# Reading an antibody interface, one replacement at a time

The target is a polymerase beta nucleotidyltransferase domain-containing protein.

Target sequence: MTCDSRVQPLLRNIVEQAKGDATILAVMLFGSTARGEQHPDSDVDICLVLEPGTYAPEVLMDTRLGYLAAFPADIQIFQQLPIYIRQRVLKEGKVLWCRDEDALYDLAWRTVQAFDDFKPLYDRYLDEVARDRP

Starting antibody Fv, numbered sequentially along each chain: VH: QVQLVQSGAEVKKPGSSVKVSCKASGGSFSKYIYSWVRQAPGQGLEWMGGILSFLDKINYAQKFQGRVTITADESTSTAYMELSSLRSEDTAVYYCARALGISIQKNGMGVWGQGTMVTVSS VL: QSVLTQPPSVSGAPGQRVTISCTGGNSDGEALLGVHWYQQLPGAAPKLLIYGDDKRASGVPDRFSGSQSGTSASLAITGLQADDEADYYCQSTDVFSGREFFGGGTQLTVL

The predicted pose of the binder on its target:
């Protein structure tokens, strides 16, 4: 009857596929849907968190495209995101499922540490851009 | 084994604020969600909000949005809940509770404080 | 806004089996995602019994079990004992808002 009634089966189906894919550590919901601000026309934003490891960029993209083809949702790969977006996904998102909570915690902790190292440099850049000097 | 110890009972006047503390011991503090749940006399449990401190990740129940502030101090392993603009119907026992992991959805609230009675009377 | 509905009371004789239902309210077609059950003895803080629909918390005897189907979940207690007399709450998470919500509670009386 409503957009909400279609979203729960979608999320369940994404999680079920991720459970069968050993490279996926966690499935996260983010964006307006995660904040409870979903509009009927809003996209469902999903971030797939892969197990720690070294992946060719093509493998990450193939994983993303596979989920995009299968599900009517915006699919992102956590390891493809810039650090400030990763931190935002972790802060604002909801963990729908994870394979190993200790591994996810370690990844989240490292992401926060990396963001903390990055944030002073990024703030300095924004301050420089905001000054009216080329 | 983690334990949650809350601050003592409080008596407050309508219109004032109360801040309840919840000190965690016996484990890591920052990696768990700490929730606040209240129970009015003879009533059921009511979730107020929660915090995951290392991410600065805070969520409030809609009913309390604008009146409740949840914070944490990692250096003292203490979570706080402040409720403002108190009314007589805010008279309740306030519990803190810790999730067993990052997600309450998967893990529930496995560790509970002893509760703090807050009485709001004119 | 999500609502969990529980019967206000249930009763059973010692040794019997009782079930306590927990049904999602106002959301069309919404399945419950991760239902947890809590026991609250008189004068005590709640205690987690069942998490993630059917997993027993540490120290909870196997005569307590949980199940979930669609918009409904159930707590079953077999071999009912006098000290099972308590209030029981179900709880779940609204996936969209990340907000937690409890059922209204069920008072179990052991006759």
């Amino acid at each position: 009857m409503t957009c909400d009634s279609r979203v729960q089966p979608l999320l369940r189906n994404i999680v079920e596929q991720a459970k069968g894919d050993a490279t996926i550590l966690a499935v996260m919901l983010f964006g307006s849907t995660a904040r409870g601000e979903q509009h009927p026309d809003s996209d469902v934003d999903i971030c797939l968190v892969l197990e720690p490891g070294t992946y060719a960029p093509e493998v990450l993209m193939d994983t993303r495209l596979g989920y995009l083809a299968a599900f009517p949702a915006d699919i992102q790969i956590f390891q493809q995101l810039p650090i400030y977006i990763r931190q935002r996904v972790l802060k604002e998102g909801k963990v729908l499922w994870c394979r190993d909570e200790d591994a996810l915690y370690d990844l989240a902790w490292r992401t926060v540490q990396a963001f903390d190292d990055f944030k002073p440099l990024y703030d300095r850049y924004l301050d420089e851009v905001a000054r009216d000097r080329p | 084994q983690v334990q949650l110890v809350q601050s003592g009972a409080e008596v407050k006047k309508p219109g004032s604020s109360v801040k309840v503390s919840c000190k965690a011991s016996g484990g890591s503090f920052s990696k768990y969600i700490y929730s606040w749940v209240r129970q009015a006399p003879g009533q059921g449990l009511e979730w107020m909000g929660g915090i995951l401190s290392f991410l600065d990740k805070i969520n409030y129940a809609q009913k309390f949005q604008g009146r409740v502030t949840i914070t944490a101090d990692e250096s003292t392993s203490t979570a706080y809940m402040e409720l403002s603009s108190l009314r007589s119907e805010d008279t309740a026992v306030y519990y803190c509770a810790r999730a067993l992991g990052i997600s309450i959805q998967k893990n529930g609230m496995g560790v509970w404080g002893q509760g703090t009675m807050v009485t709001v009377s004119s | 806004q999500s609502v969990l509905t529980q019967p206000p009371s249930v009763s059973g004789a010692p040794g019997q089996r009782v079930t306590i239902s927990c049904t999602g309210g106002n959301s069309d077609g919404e399945a419950l995602l991760g239902v947890h059950w809590y026991q609250q003895l008189p004068g005590a803080a709640p205690k987690l019994l069942i998490y993630g629909d059917d997993k027993r918390a540490s120290g909870v005897p196997d005569r307590f079990s949980g199940s979930q189907s669609g918009t409904s979940a159930s707590l079953a207690i077999t071999g009912l004992q006098a000290d099972d007399e308590a209030d029981y709450y179900c709880q779940s998470t609204d996936v969209f808002s990340g907000r937690e919500f409890f059922g209204g509670g069920t008072q179990l009386t052991v006759l």

Every structure and binding outcome described here is a computer prediction, and none has been measured.

## Heavy CDR-H1 and CDR-H2

Would heavy L55Y be a step backward for this binder? Yes, predicted binding worsens greatly. In the starting design, our first parent, this CDR-H2 leucine rests against target L90 and V112. With tyrosine, the antibody finds no reliable placement on the target. A larger ring with a polar tip may fit poorly between those hydrophobic side chains, and the leucine stays.

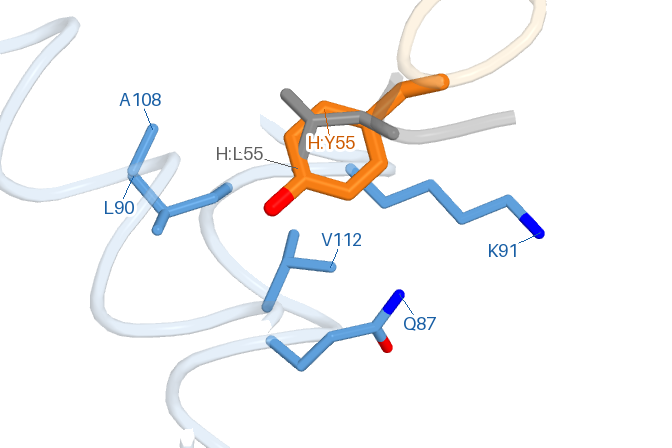
Heavy L55Y near target L90, K91 and V112, with the old side chain in gray, the new one in orange and target residues in blue. Each close-up shows one of several predicted models, with close polar atoms joined by dashes; the text goes by what most predictions agree on, which may be fewer bonds.

How does heavy K31R change affinity for the target? It is predicted to raise it. The CDR-H1 lysine lies against target Y105. Arginine keeps that contact and adds a salt bridge to target D102, plausibly because its broad guanidinium group can reach the carboxylate while the rest of the side chain stays beside the ring. This candidate becomes the parent.

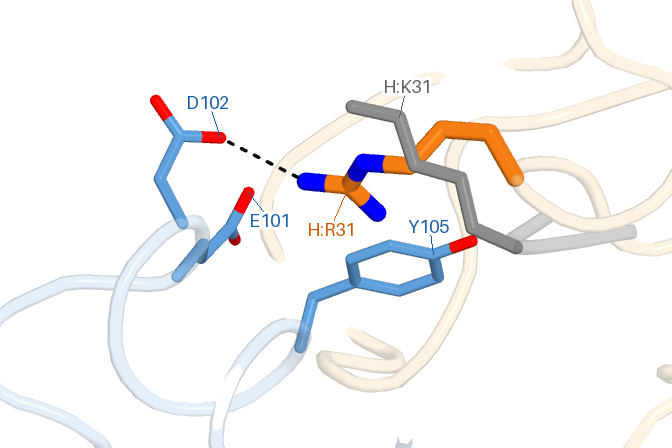
Heavy K31R beside target E101, D102 and Y105.

Does binding survive heavy L55I/S103P intact? No, it is expected to weaken severely. In the parent, heavy L55 touches target L90, and heavy S103 in CDR-H3 just grazes target V95 and E101. The candidate has no dependable bound structure. Isoleucine branches closer to the backbone, and proline restricts a loop's shape, so either could be responsible. Neither is kept.

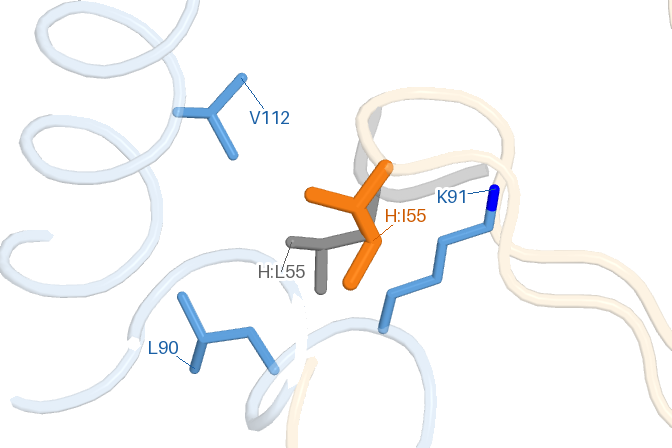
Heavy L55I with target L90, K91 and V112.

If heavy S30M/R31V were built, would it beat the parent? Probably not; it is predicted to fall far short. Heavy S30 only brushes target Y105 and W109, whereas heavy R31 pairs with target D102 and leans on Y105. Valine cannot form that salt bridge, and methionine adds bulk next door. No convincing complex emerges, and the two effects cannot be separated here.

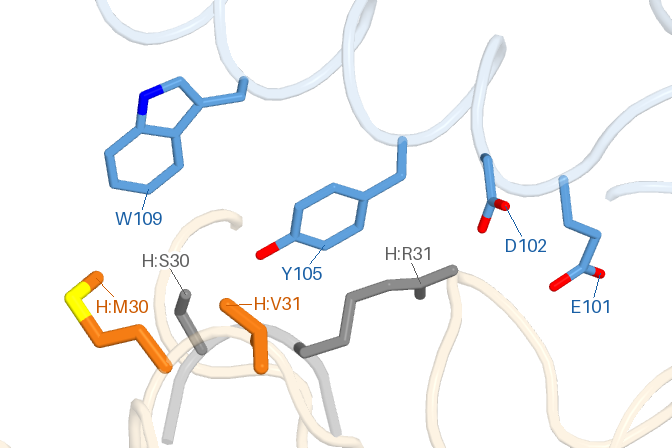
Heavy S30M/R31V near target D102, Y105 and W109.

Should we prioritize heavy R31I when choosing binders to make? No, computed binding falls sharply. This time the arginine alone is replaced, and that is enough to leave the antibody's placement uncertain. A short, branched hydrocarbon offers target D102 no charge and may lie less easily along target Y105. The parent keeps its arginine.

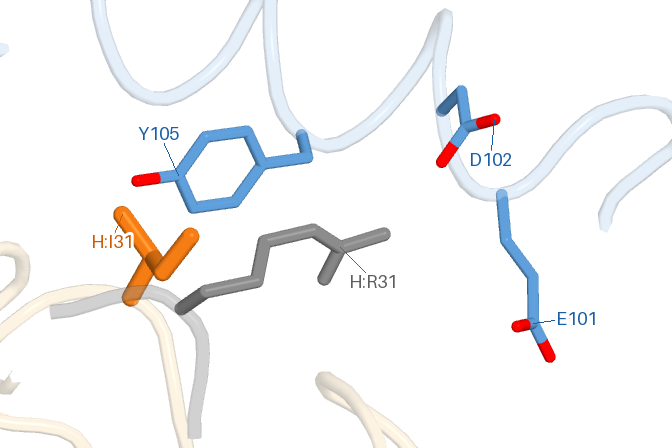
Heavy R31I laid onto the parent's pose, beside target E101, D102 and Y105.

What is your estimate for heavy K57F: does it improve, impair or maintain binding? It likely impairs it, by a large predicted margin. This CDR-H2 lysine hydrogen-bonds to the backbone of target L90, K91 and G93 and rests against K91. Phenylalanine would remove a possible repulsion from nearby target K94, but its ring cannot donate those bonds. The candidate has no trustworthy pose, suggesting that the bonds matter more than the repulsion.

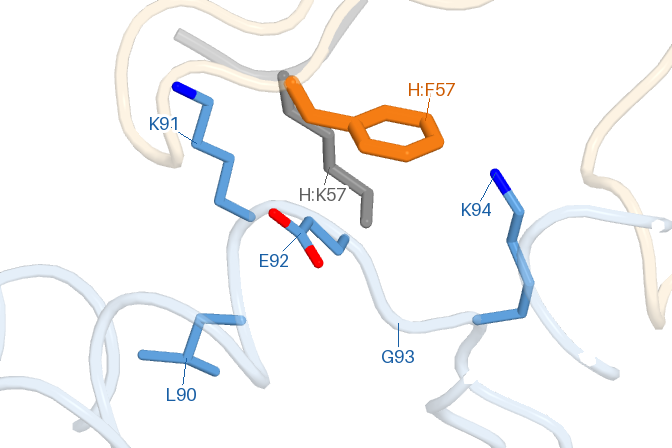
Heavy K57F laid onto the parent's pose, along target L90 through K94.

## Light CDR-L1 and the heavy loops

Would heavy S28T/light E30I be a step backward? No, it is a predicted step forward. Heavy S28 in CDR-H1 has no lasting contact, and threonine just reaches target Y105. Light E30 in CDR-L1 skims target Q8, while isoleucine has no consistent partner.

The clearer changes lie elsewhere. Light L32 now meets target L11 and light L33 meets target L96, although heavy K57 loses its bond to the backbone of target K91. The light loop may be settling into better hydrophobic packing, but neither replacement can be credited alone. Both pass into the new parent.

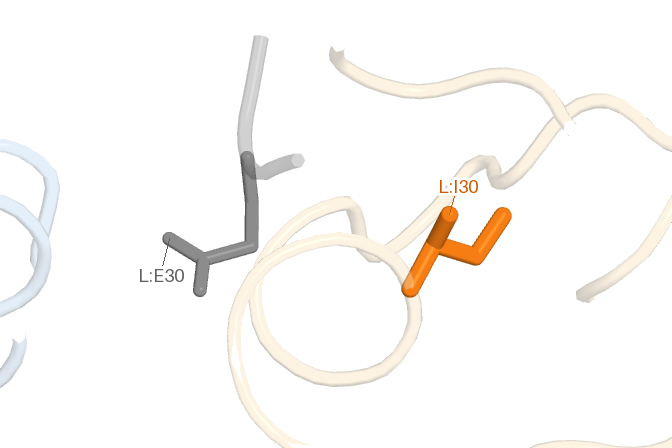
Light E30I, with the old binder laid onto the new pose and no target residue close enough to draw.

What does heavy F54W/D56N do to affinity? It lowers the modelled affinity drastically. In CDR-H2, heavy F54 sits on a helical patch formed by target Y105, A108, W109 and V112, and heavy D56 makes a salt bridge with target K91. Tryptophan may be too large for the patch, and asparagine gives up the charge. With no credible complex to inspect, either explanation remains open, and the pair is dropped.

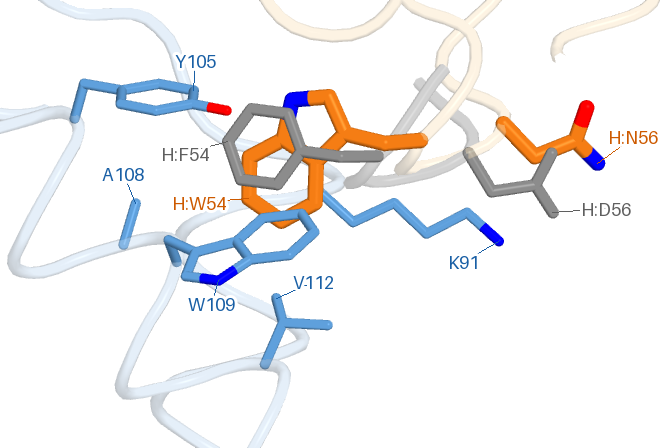
Heavy F54W/D56N with target K91, Y105, A108, W109 and V112.

Does binding come through heavy R31L intact? No, it is predicted to be far weaker, with no settled binding mode. Leucine cannot reproduce arginine's pairing with target D102, even if it could cover target Y105. Unlike valine and isoleucine, it has no branch next to the backbone, so the missing charge looks a better common explanation than branching.

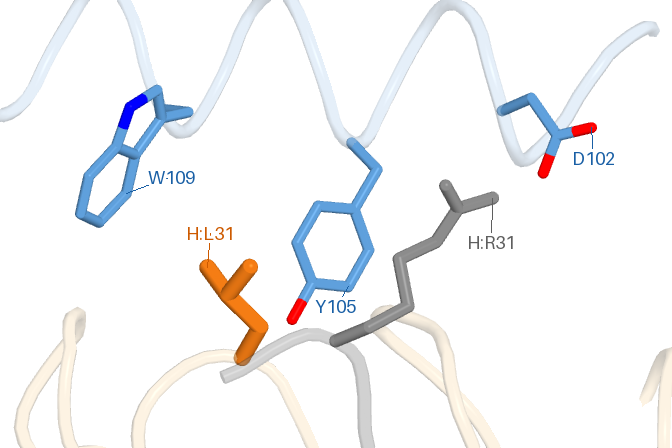
Heavy R31L near target D102, Y105 and W109.

Suppose we built heavy L55P: would it outdo the parent? Probably not; its expected binding is much poorer. The parent's leucine contacts target L90, whereas this candidate cannot be placed with confidence. Proline has less reach and removes a backbone NH, so it may both give up that packing and distort CDR-H2.

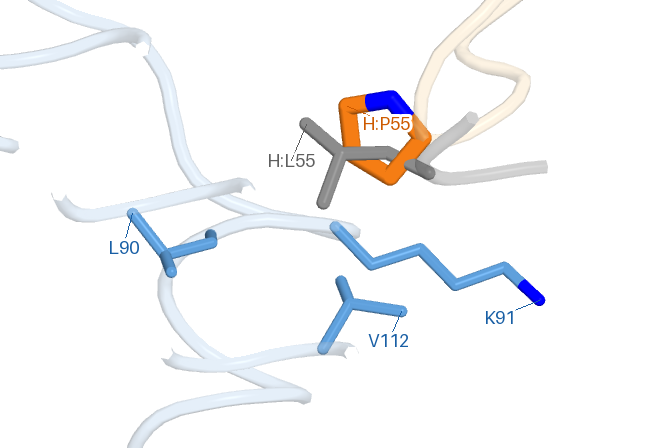
Heavy L55P beside target L90, K91 and V112.

Does heavy F54I deserve priority among binders to make? No, predicted binding falls. Isoleucine still touches target Y105 and W109, but loses phenylalanine's contacts with target A108 and V112. Being hydrophobic is apparently insufficient here: the broad ring seems to span successive turns of the target helix in a way that isoleucine cannot.

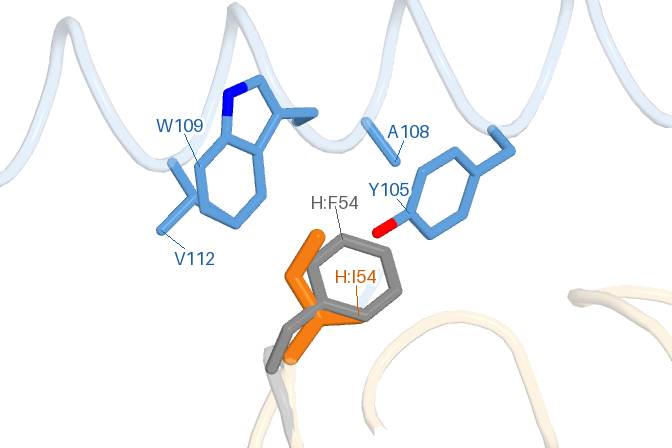
Heavy F54I against target Y105, A108, W109 and V112.

Would you expect light D28S to improve, impair or maintain binding? The prediction is that it impairs it. The CDR-L1 aspartate lies against target Q8, and the smaller serine holds no regular contact. In another loop, the backbone of heavy S103 also loses a hydrogen bond to target E101. The cost may therefore extend across the interface, and the aspartate stays.

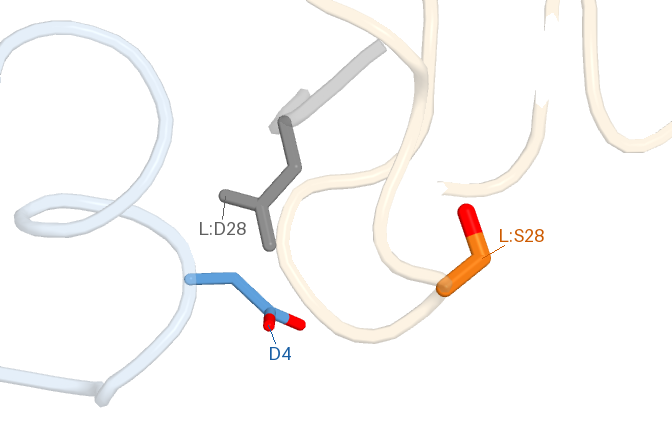
Light D28S near target D4, with the old binder laid onto the new pose.

Would heavy L55I on its own set the binder back? Yes, modelled binding worsens. Isoleucine touches target K91 and V112 as well as the leucine's partner, L90. However, heavy D56 loses its salt bridge to target K91, heavy S30 its hydrogen bond to target Y105, and light F96 its contact with target D4. The extra local packing seems to come at the expense of the wider fit, so leucine remains.

The loss is milder than with heavy L55I/S103P. That suggests the proline added harm of its own, although the two candidates have different parents.

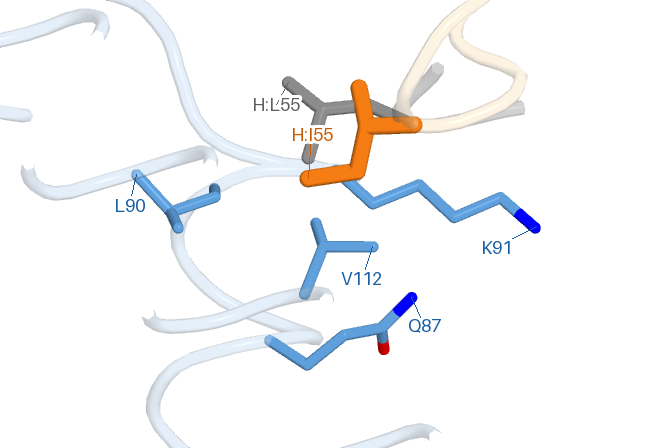
Heavy L55I among target Q87, L90, K91 and V112.

## The heavy loops around target E101 and D102

How does heavy K106E affect affinity? It raises predicted affinity greatly. The CDR-H3 lysine makes only glancing contact with target C98 and E101. Glutamate lies against target E101, putting two negative charges close together, so the local contact does not explain the gain.

The antibody also shifts on the target. Heavy I102 gains packing against target V95 and heavy S103 against target W97, while heavy I104 forms a backbone-to-backbone hydrogen bond with target V95. In exchange, heavy S30 loses its bond to target Y105, heavy D56 its salt bridge to target K91, and light L32 its contact with target L11. Closer engagement of the target's strand plausibly outweighs those losses. This candidate becomes the parent.

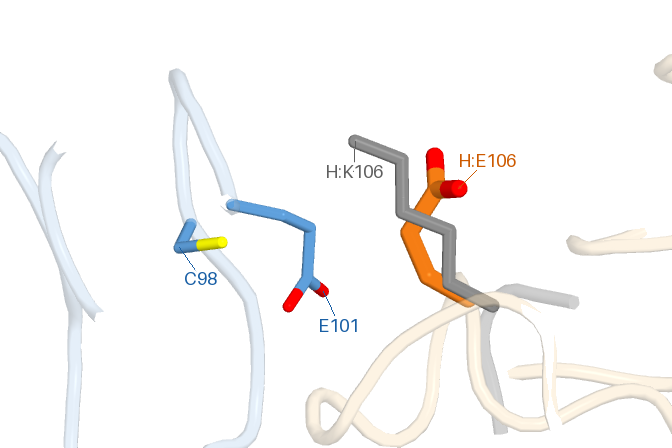
Heavy K106E beside target C98 and E101.

Is binding preserved with heavy R31Y? No, it is predicted to weaken greatly. Tyrosine retains contact with target Y105 but has no salt bridge to target D102. CDR-H3 loosens too: heavy I102 leaves target V95, heavy Q105 leaves target W97, and heavy E106 no longer holds its charge near target E101. Aromatic packing appears a poor substitute for arginine's charge, and the parent stands.

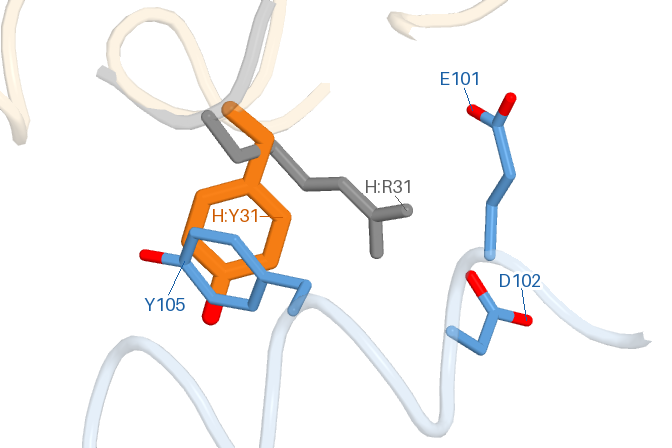
Heavy R31Y with target E101, D102 and Y105.

## The whole interface

The best design carries heavy S28T/K31R/K106E and light E30I. It is predicted to bind far better than the starting antibody, and its interface is modelled with confidence.

Final sequence: VH: QVQLVQSGAEVKKPGSSVKVSCKASGGTFSRYIYSWVRQAPGQGLEWMGGILSFLDKINYAQKFQGRVTITADESTSTAYMELSSLRSEDTAVYYCARALGISIQENGMGVWGQGTMVTVSS VL: QSVLTQPPSVSGAPGQRVTISCTGGNSDGIALLGVHWYQQLPGAAPKLLIYGDDKRASGVPDRFSGSQSGTSASLAITGLQADDEADYYCQSTDVFSGREFFGGGTQLTVL

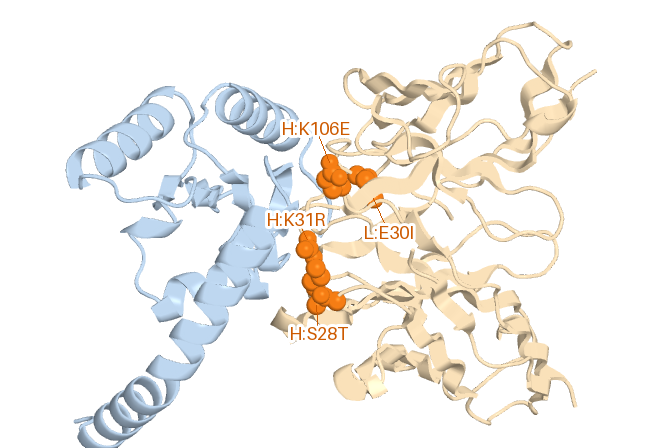
The final complex, with the target in pale blue, the binder in pale orange and the side chains that differ from the start as orange spheres.

What, then, does this target want from a binder? The predictions favor arginine at heavy position 31, where it meets both target D102 and Y105. Lysine does less well, and every uncharged replacement tried does far worse. In CDR-H2 they favor the phenyl ring of heavy F54 on the target helix, the shape of heavy L55 against target L90, and a hydrogen-bond donor like heavy K57 facing the backbone of target L90 and G93.

They also favor heavy I102 through Q105 lying along target V95 to W97, an arrangement seen with glutamate at heavy position 106 despite its acidic neighbor. The light chain supplies further packing, though these positions were never varied: light L33 meets target L11 and R12, light V95 meets target L29 and L96, and light F96 covers a patch including target V7, L29 and T33.

The predictions argue against tyrosine, proline or isoleucine at heavy position 55, isoleucine at heavy 54, phenylalanine at heavy 57 and serine at light 28. They also caution against judging a replacement only by its own contacts, since the fit of the surrounding loops can change with it.